Client: A histidine sits beside a tyrosine on a strand of the target, a bacterial monooxygenase. What does a minibinder need at this site?

Target sequence: MSAEQGTYDWVGIVMAKSAEGDSVARVLGRREDVEVIEQPSFWEIKARDRLVIDFDDVSEELGFEVDGYAIQHEMSTHYGRLVATDDALMLFSDPLEAMEHLSR

Starting binder, 83 residues: GEFELDIEILKEKNGYYFVRITLSYEDENGEFNQSNTVIPAKDLKKIDKLKEELKKYIEENYGENIEKLTPLEFQDKVEELLQ

Structure prediction before any mutation:
Amino acid sequence: MSAEQGTYDWVGIVMAKSAEGDSVARVLGRREDVEVIEQPSFWEIKARDRLVIDFDDVSEELGFEVDGYAIQHEMSTHYGRLVATDDALMLFSDPLEAMEHLSR
Amino acid sequence: GEFELDIEILKEKNGYYFVRITLSYEDENGEFNQSNTVIPAKDLKKIDKLKEELKKYIEENYGENIEKLTPLEFQDKVEELLQ
Repeated sequence: MSAEQGTYDWVGIVMAKSAEGDSVARVLGRREDVEVIEQPSFWEIKARDRLVIDFDDVSEELGFEVDGYAIQHEMSTHYGRLVATDDALMLFSDPLEAMEHLSR
Repeated sequence: GEFELDIEILKEKNGYYFVRITLSYEDENGEFNQSNTVIPAKDLKKIDKLKEELKKYIEENYGENIEKLTPLEFQDKVEELLQ
């Protein structure tokens, strides 16, 4: 009975309250399908199925260019399969879906 | 640095085992860090050995500097060991 609870899985990240982390939380928090939970020392940002962190969006919000490494440095926790592309970090609850975005 | 690894087979789907791997550690500031990902795998023997091999890799390559291991680097190594 409980084995089929939640037919879709959450993905999420926990971001430090740094310039980068604040910017990610603000950018992602504008989306209707993303839940941002503010805690005293960090942001928890989660969504069902997938989450996309567009580098240009974060850079625009932040006021200078950032890449996936800079964002990951401020990420203390993540849930889901993480994929880095030239343009975004993506998280997927279905690891087979994540494989469709692995191009090198 | 000290860390914990947890390996769990969540389910089987489309000929794969969906394996959840969790790495947890306390950083220099005393804050808890966790990487929690799910990787598809086909070989139960590799899954059975994953914890030991991953622990050895992290200890040998990062040791006291575990905070230098990014979530992507962690995932990449897990995927390599499961393939």

Consultant: Nothing here is assayed; all structures and effects on binding are a model's predictions. Each candidate is compared with the parent, meaning the best binder so far.

Client: What comes of p.Lys13Pro + p.Ser35Tyr, in the binder's first and third strands?

Consultant: It ranks worse. Neither it nor the starting binder docks convincingly, so there are no reliable contacts to compare. Proline lacks a backbone NH and may disturb the strand.

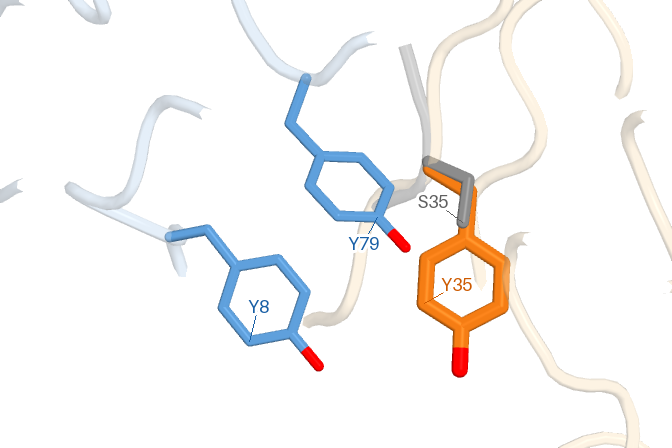
Mutation p.Ser35Tyr near target Tyr8 and Tyr79, with the old binder overlaid on the new pose (old side chain gray, new orange, target residues blue). In every panel, a dashed line is a polar contact in that particular model; only those that persist from model to model count as bonds in the text.

Client: And p.Phe32Leu + p.Pro40Asn, both in the third strand?

Consultant: This also ranks worse. An aromatic ring and a backbone constraint are removed, but placement remains uncertain, leaving the cause open.

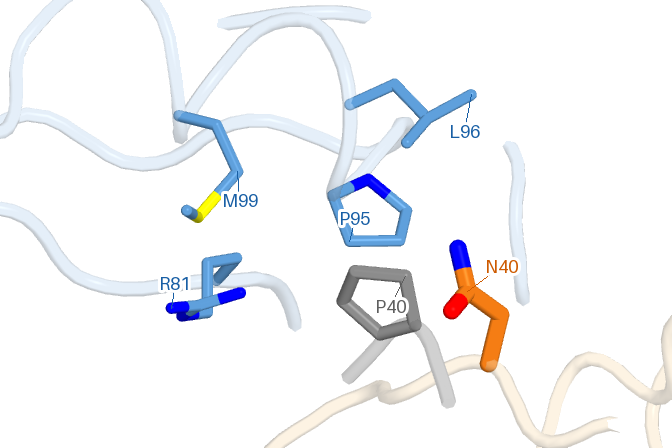
Mutation p.Pro40Asn with target Arg81, Pro95, Leu96 and Met99.

Client: What about p.Phe18Leu + p.Leu72Pro, in the second strand and second helix?

Consultant: The pair ranks worse, again without a dependable pose. Proline might strain the helix, though its effect cannot be separated from the other mutation's.

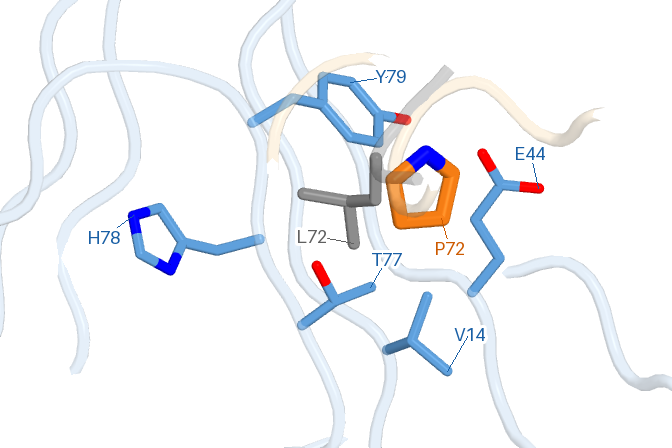
Mutation p.Leu72Pro near target Thr77, His78 and Tyr79, with the old binder overlaid on the new pose.

Client: How does p.Gln34Arg fare in the third strand?

Consultant: It ranks worse, so the starting binder remains the parent. The longer, positively charged side chain brings no settled docking position.

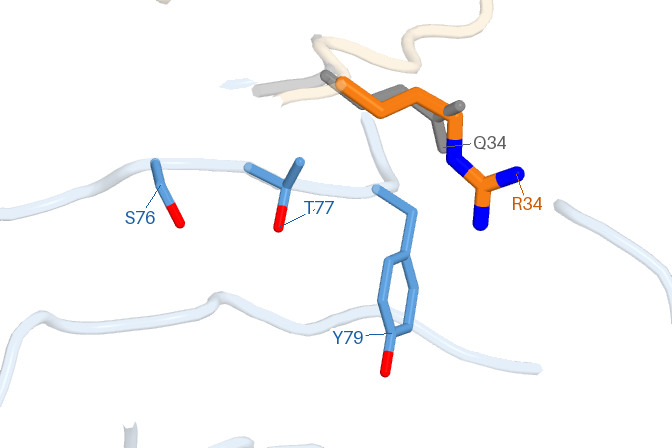
Mutation p.Gln34Arg with target Ser76, Thr77 and Tyr79.

Client: And p.Asn36Glu, further along that strand?

Consultant: This candidate ranks far better and becomes the parent. A defined complex appears: binder Glu36 forms backbone hydrogen bonds with the backbones of target His78 and Gly80, as paired strands do, and rests against target Tyr79. Asparagine has the same backbone groups, so glutamate's reach or charge presumably favors the arrangement indirectly.

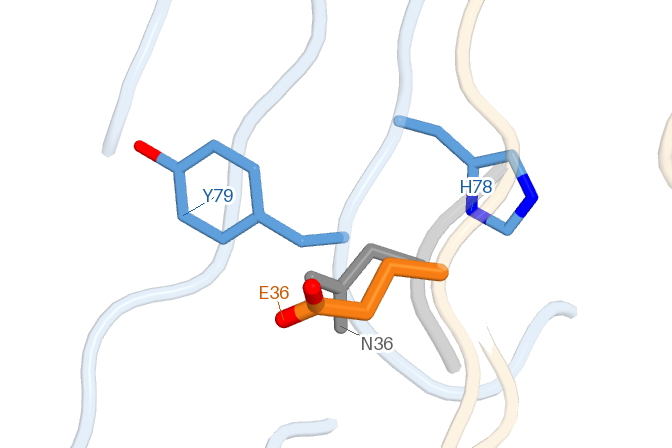
Mutation p.Asn36Glu with target His78 and Tyr79.

Client: What happens with p.Phe18Ser + p.Val38Met + p.Gln75Tyr, spanning the second strand, third strand and second helix?

Consultant: It ranks far worse, and the docking becomes unreliable. In the parent, binder Phe18 lies against target Pro95 and Leu96, and binder Val38 meets that same proline. Binder Gln75 touches target Arg81 and Leu82, hydrogen bonding to the latter's backbone. Serine gives up nonpolar surface and the larger replacements may crowd the interface, but no single mutation can be blamed.

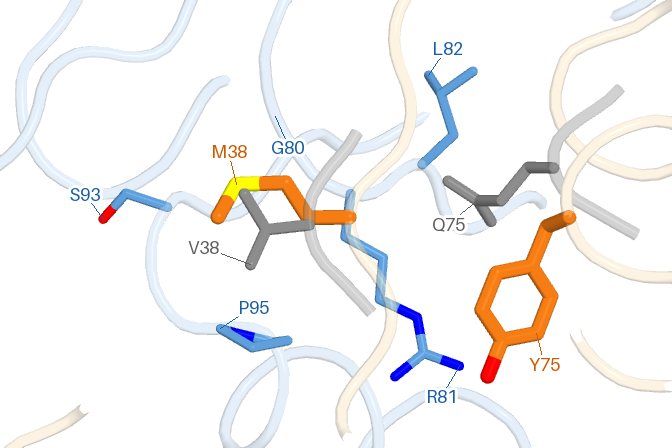
Mutations p.Gln75Tyr + p.Val38Met, overlaid on the parent's pose, near target Arg81, Leu82 and Pro95.

Client: How about p.Lys11Gln + p.Ser35Gly + p.Glu79Leu, in the first strand, third strand and second helix?

Consultant: That ranks far worse too, with no trustworthy placement. The parent's Lys11 has no lasting target contact, but its Ser35 hydrogen bonds to target His78 and its Glu79 forms a salt bridge with target Arg81. Glycine lacks the hydroxyl and leucine the charge, so either loss could matter.

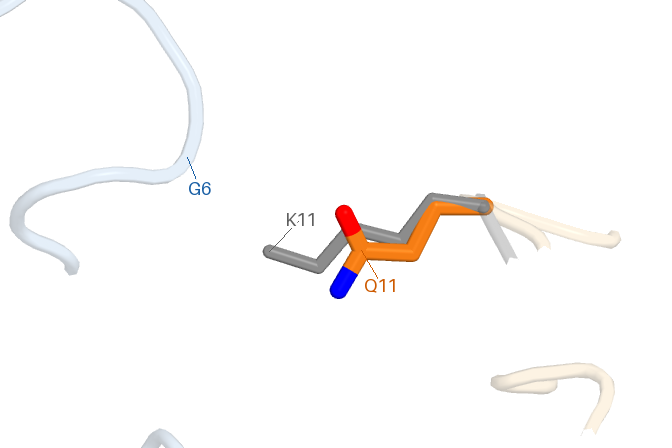
Mutation p.Lys11Gln, overlaid on the parent's pose, near target Gly6.

Client: What does p.Val78Ala do alone, in the second helix?

Consultant: It ranks far worse. Neither side chain steadily touches the target. Elsewhere, binder Ser35 loses its hydrogen bond to target His78 and binder Ile39 leaves target Arg81, while binder Thr37 gains a hydrogen bond to the backbone of target Gly80. The smaller residue may change how the binder's helix supports its strand.

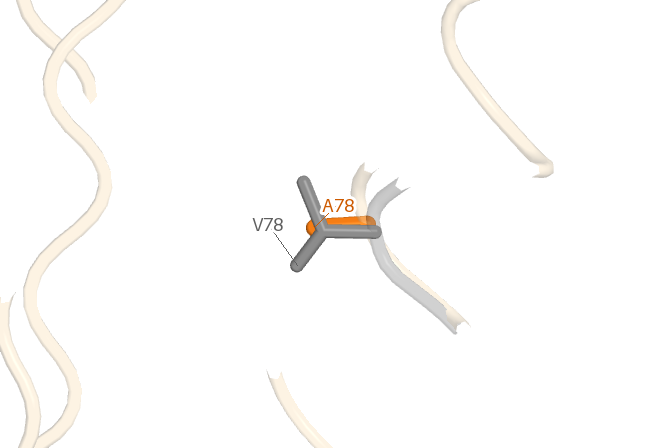
Mutation p.Val78Ala, with no target residue near enough to draw.

Client: And p.Tyr16Asn + p.Gln34Met + p.Ile39Phe, across the second and third strands?

Consultant: The combination ranks far worse, and the binder shifts. Its Met34 leans on target Tyr79, without the backbone pairing that Gln34 makes with target Ser76 and His78. Binder Asn16 loses the tyrosine's contact with target Leu96, and binder Phe39 only grazes target Arg81, where isoleucine fits closely. Binder Lys13 also loses its salt bridge to target Asp94, and binder Asn14 leaves target Leu96. Both ends of the site appear to suffer.

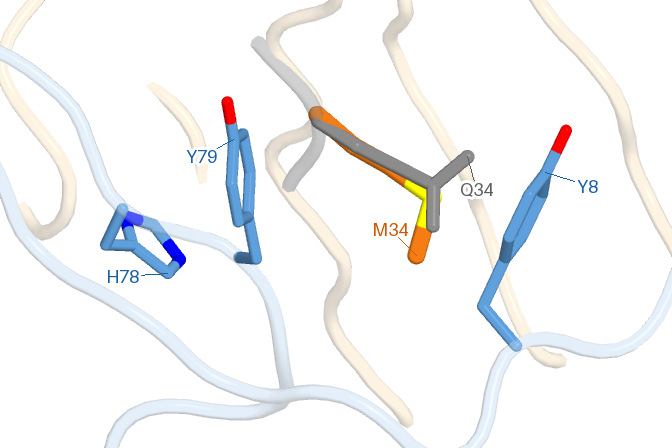
Mutation p.Gln34Met near target Tyr8, His78 and Tyr79, with the old binder overlaid on the new pose.

Client: What of p.Asn33His + p.Gln34Arg + p.Glu79Asp, in the third strand and second helix?

Consultant: It ranks better, and all three mutations carry forward. Binder His33 sits against target Ser76, as asparagine does, and the shorter binder Asp79 preserves the salt bridge with target Arg81. Binder Arg34 keeps the backbone pairing and adds contact with target Thr77. That may help, but the credit cannot be divided. Arginine here ranks worse in the starting binder, so any benefit would depend on context.

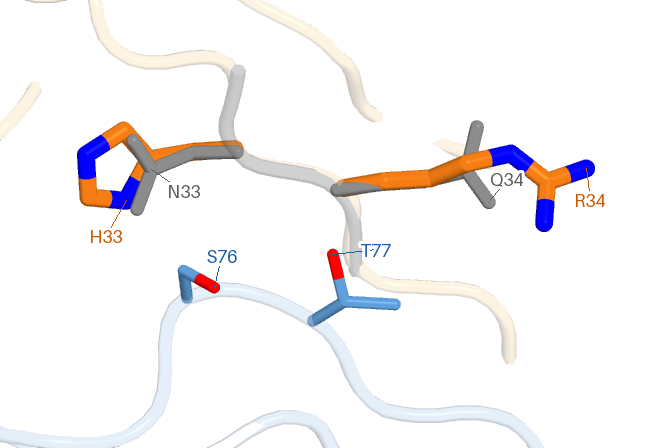
Mutations p.Gln34Arg + p.Asn33His with target Ser76 and Thr77.

Client: How does p.Lys11Phe + p.Arg34Gln + p.Glu36Ser compare, in the first and third strands?

Consultant: It ranks far worse, despite new contacts. Binder Phe11 reaches target Tyr8, binder Gln34 hydrogen bonds to target Tyr79, and the strands stay paired. However, binder Lys13 and Asn14 let go of target Asp94 and Leu96, respectively. The additions seemingly cannot offset those losses or the removal of glutamate.

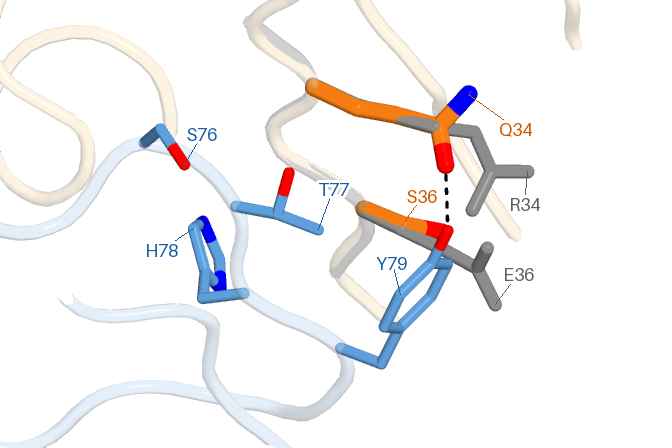
Mutations p.Arg34Gln + p.Glu36Ser with target Ser76, Thr77, His78 and Tyr79.

Client: And p.Lys11Ala + p.Phe18Leu + p.Pro40Gln, one in each of the three strands?

Consultant: This one ranks far worse. Binder position 11 stays out of steady contact. The parent's Phe18 and Pro40 both cover target Pro95 and Leu96, and neither replacement does, suggesting that the rings suit this nonpolar patch. Binder Lys13, Asn14 and Tyr16 lose their contacts too, although binder Thr70 gains some with target Tyr69 and Gln72.

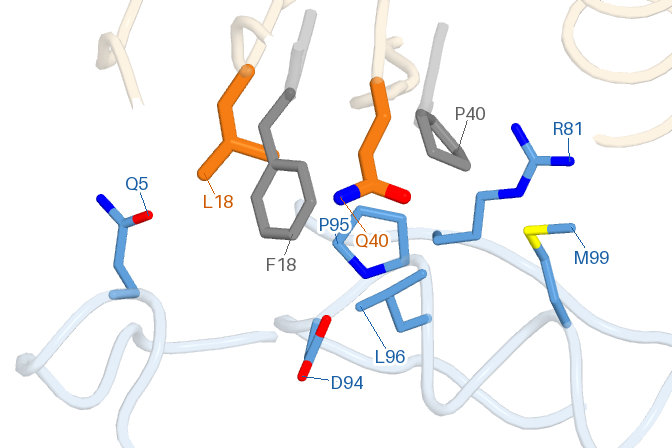
Mutations p.Pro40Gln + p.Phe18Leu with target Asp94, Pro95, Leu96 and Met99.

Client: What about p.Phe32Pro + p.Val78Ala, in the third strand and second helix?

Consultant: Together they rank better, giving a new parent. Binder position 32 merely brushes target Ser76 before and after, and binder position 78 still has no steady target partner, so contacts do not explain the gain. Since the alanine alone ranks far worse in an earlier parent, its effect seems to depend on the proline or the intervening mutations.

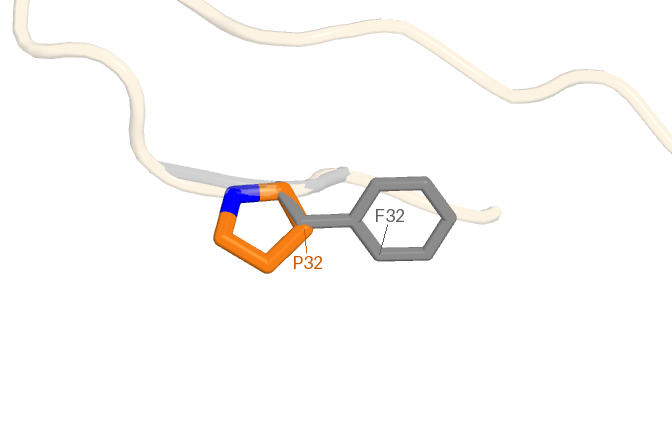
Mutation p.Phe32Pro, with no target residue near enough to draw.

Client: How does p.Glu36Ser do by itself, in the third strand?

Consultant: It ranks far worse. Serine keeps the backbone bonds to target His78 and Gly80 and the contact with target Tyr79, while binder Ser35 even settles against target His78. The contacts leave the drop unexplained. With asparagine also far behind glutamate here, length or negative charge probably matters.

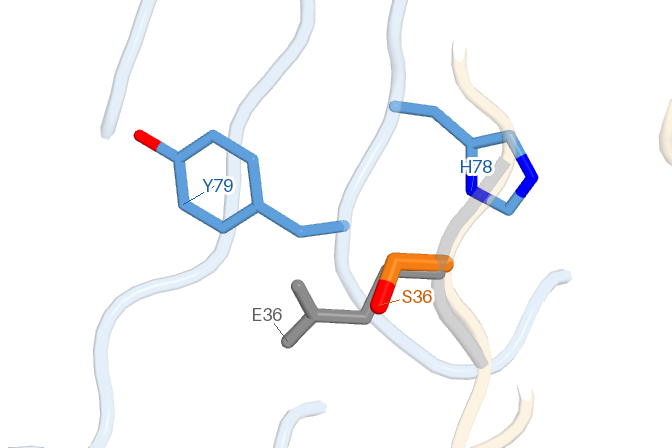
Mutation p.Glu36Ser with target His78 and Tyr79.

Client: And p.Asp79Gln, in the second helix?

Consultant: The candidate ranks worse. The salt bridge to target Arg81 becomes a hydrogen bond from a neutral amide. Both glutamate and aspartate form that bridge, which suggests that charge is the useful feature.

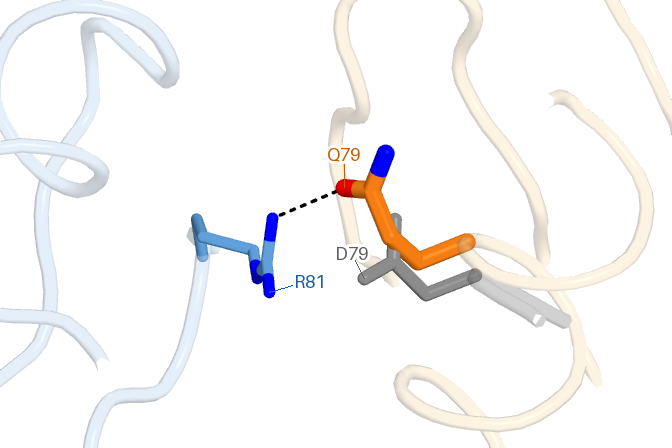
Mutation p.Asp79Gln with target Arg81.

Client: What follows from p.Thr37Leu + p.Val38Ile, in the third strand?

Consultant: They rank far worse. Binder Thr37 skims target His78, Gly80, Arg81 and Leu82, whereas leucine presses against that histidine, as binder Ser35 now does. Binder Ile38 meets target Pro95 just as valine does. Extra bulk or the lost hydroxyl may be unfavorable, but the contacts show no clear cause.

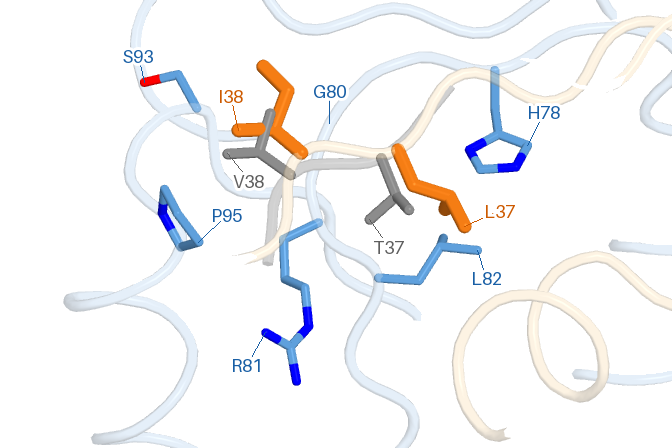
Mutations p.Val38Ile + p.Thr37Leu with target His78, Gly80, Arg81, Leu82 and Pro95.

Client: Which design is best overall?

Consultant: The one carrying p.Phe32Pro + p.Asn33His + p.Gln34Arg + p.Asn36Glu + p.Val78Ala + p.Glu79Asp. It ranks far better than the start, with a confidently predicted interface.

Final sequence: GEFELDIEILKEKNGYYFVRITLSYEDENGEPHRSETVIPAKDLKKIDKLKEELKKYIEENYGENIEKLTPLEFQDKADELLQ

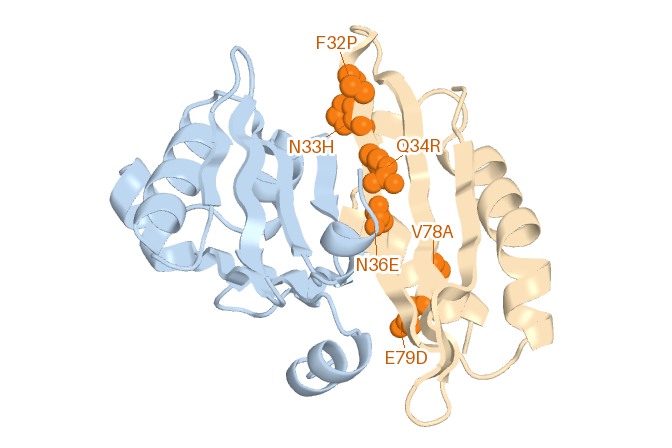
The whole final complex, with the target pale blue, the binder pale orange and side chains that differ from the start as orange spheres.

Client: So what does this target want from a binder?

Consultant: The predictions favor a strand that pairs with target Ser76, His78 and Gly80 through the backbones of binder positions 34 and 36. Glutamate at 36 has the clearest support. Beside it, binder Arg34 lies against target Thr77, and binder Ser35 offers a small hydrogen bonding side chain to target His78.

They also favor nonpolar cover for target Pro95 and Leu96, supplied by binder Tyr16, Phe18, Val38 and Pro40, although that evidence comes from combined mutations. Charges are best matched, with an acid at binder position 79 facing target Arg81 and binder Lys13 facing target Asp94. Binder Gln75 adds an amide for the backbone of target Leu82.

The predictions argue against a short, neutral residue at binder position 36 or a neutral one at 79 and, less directly, against enlarging 37 and 38 or removing the rings at 16, 18 and 40. Extra contacts alone do not promise better predicted binding, and a mutation's result in one parent may not carry over to another.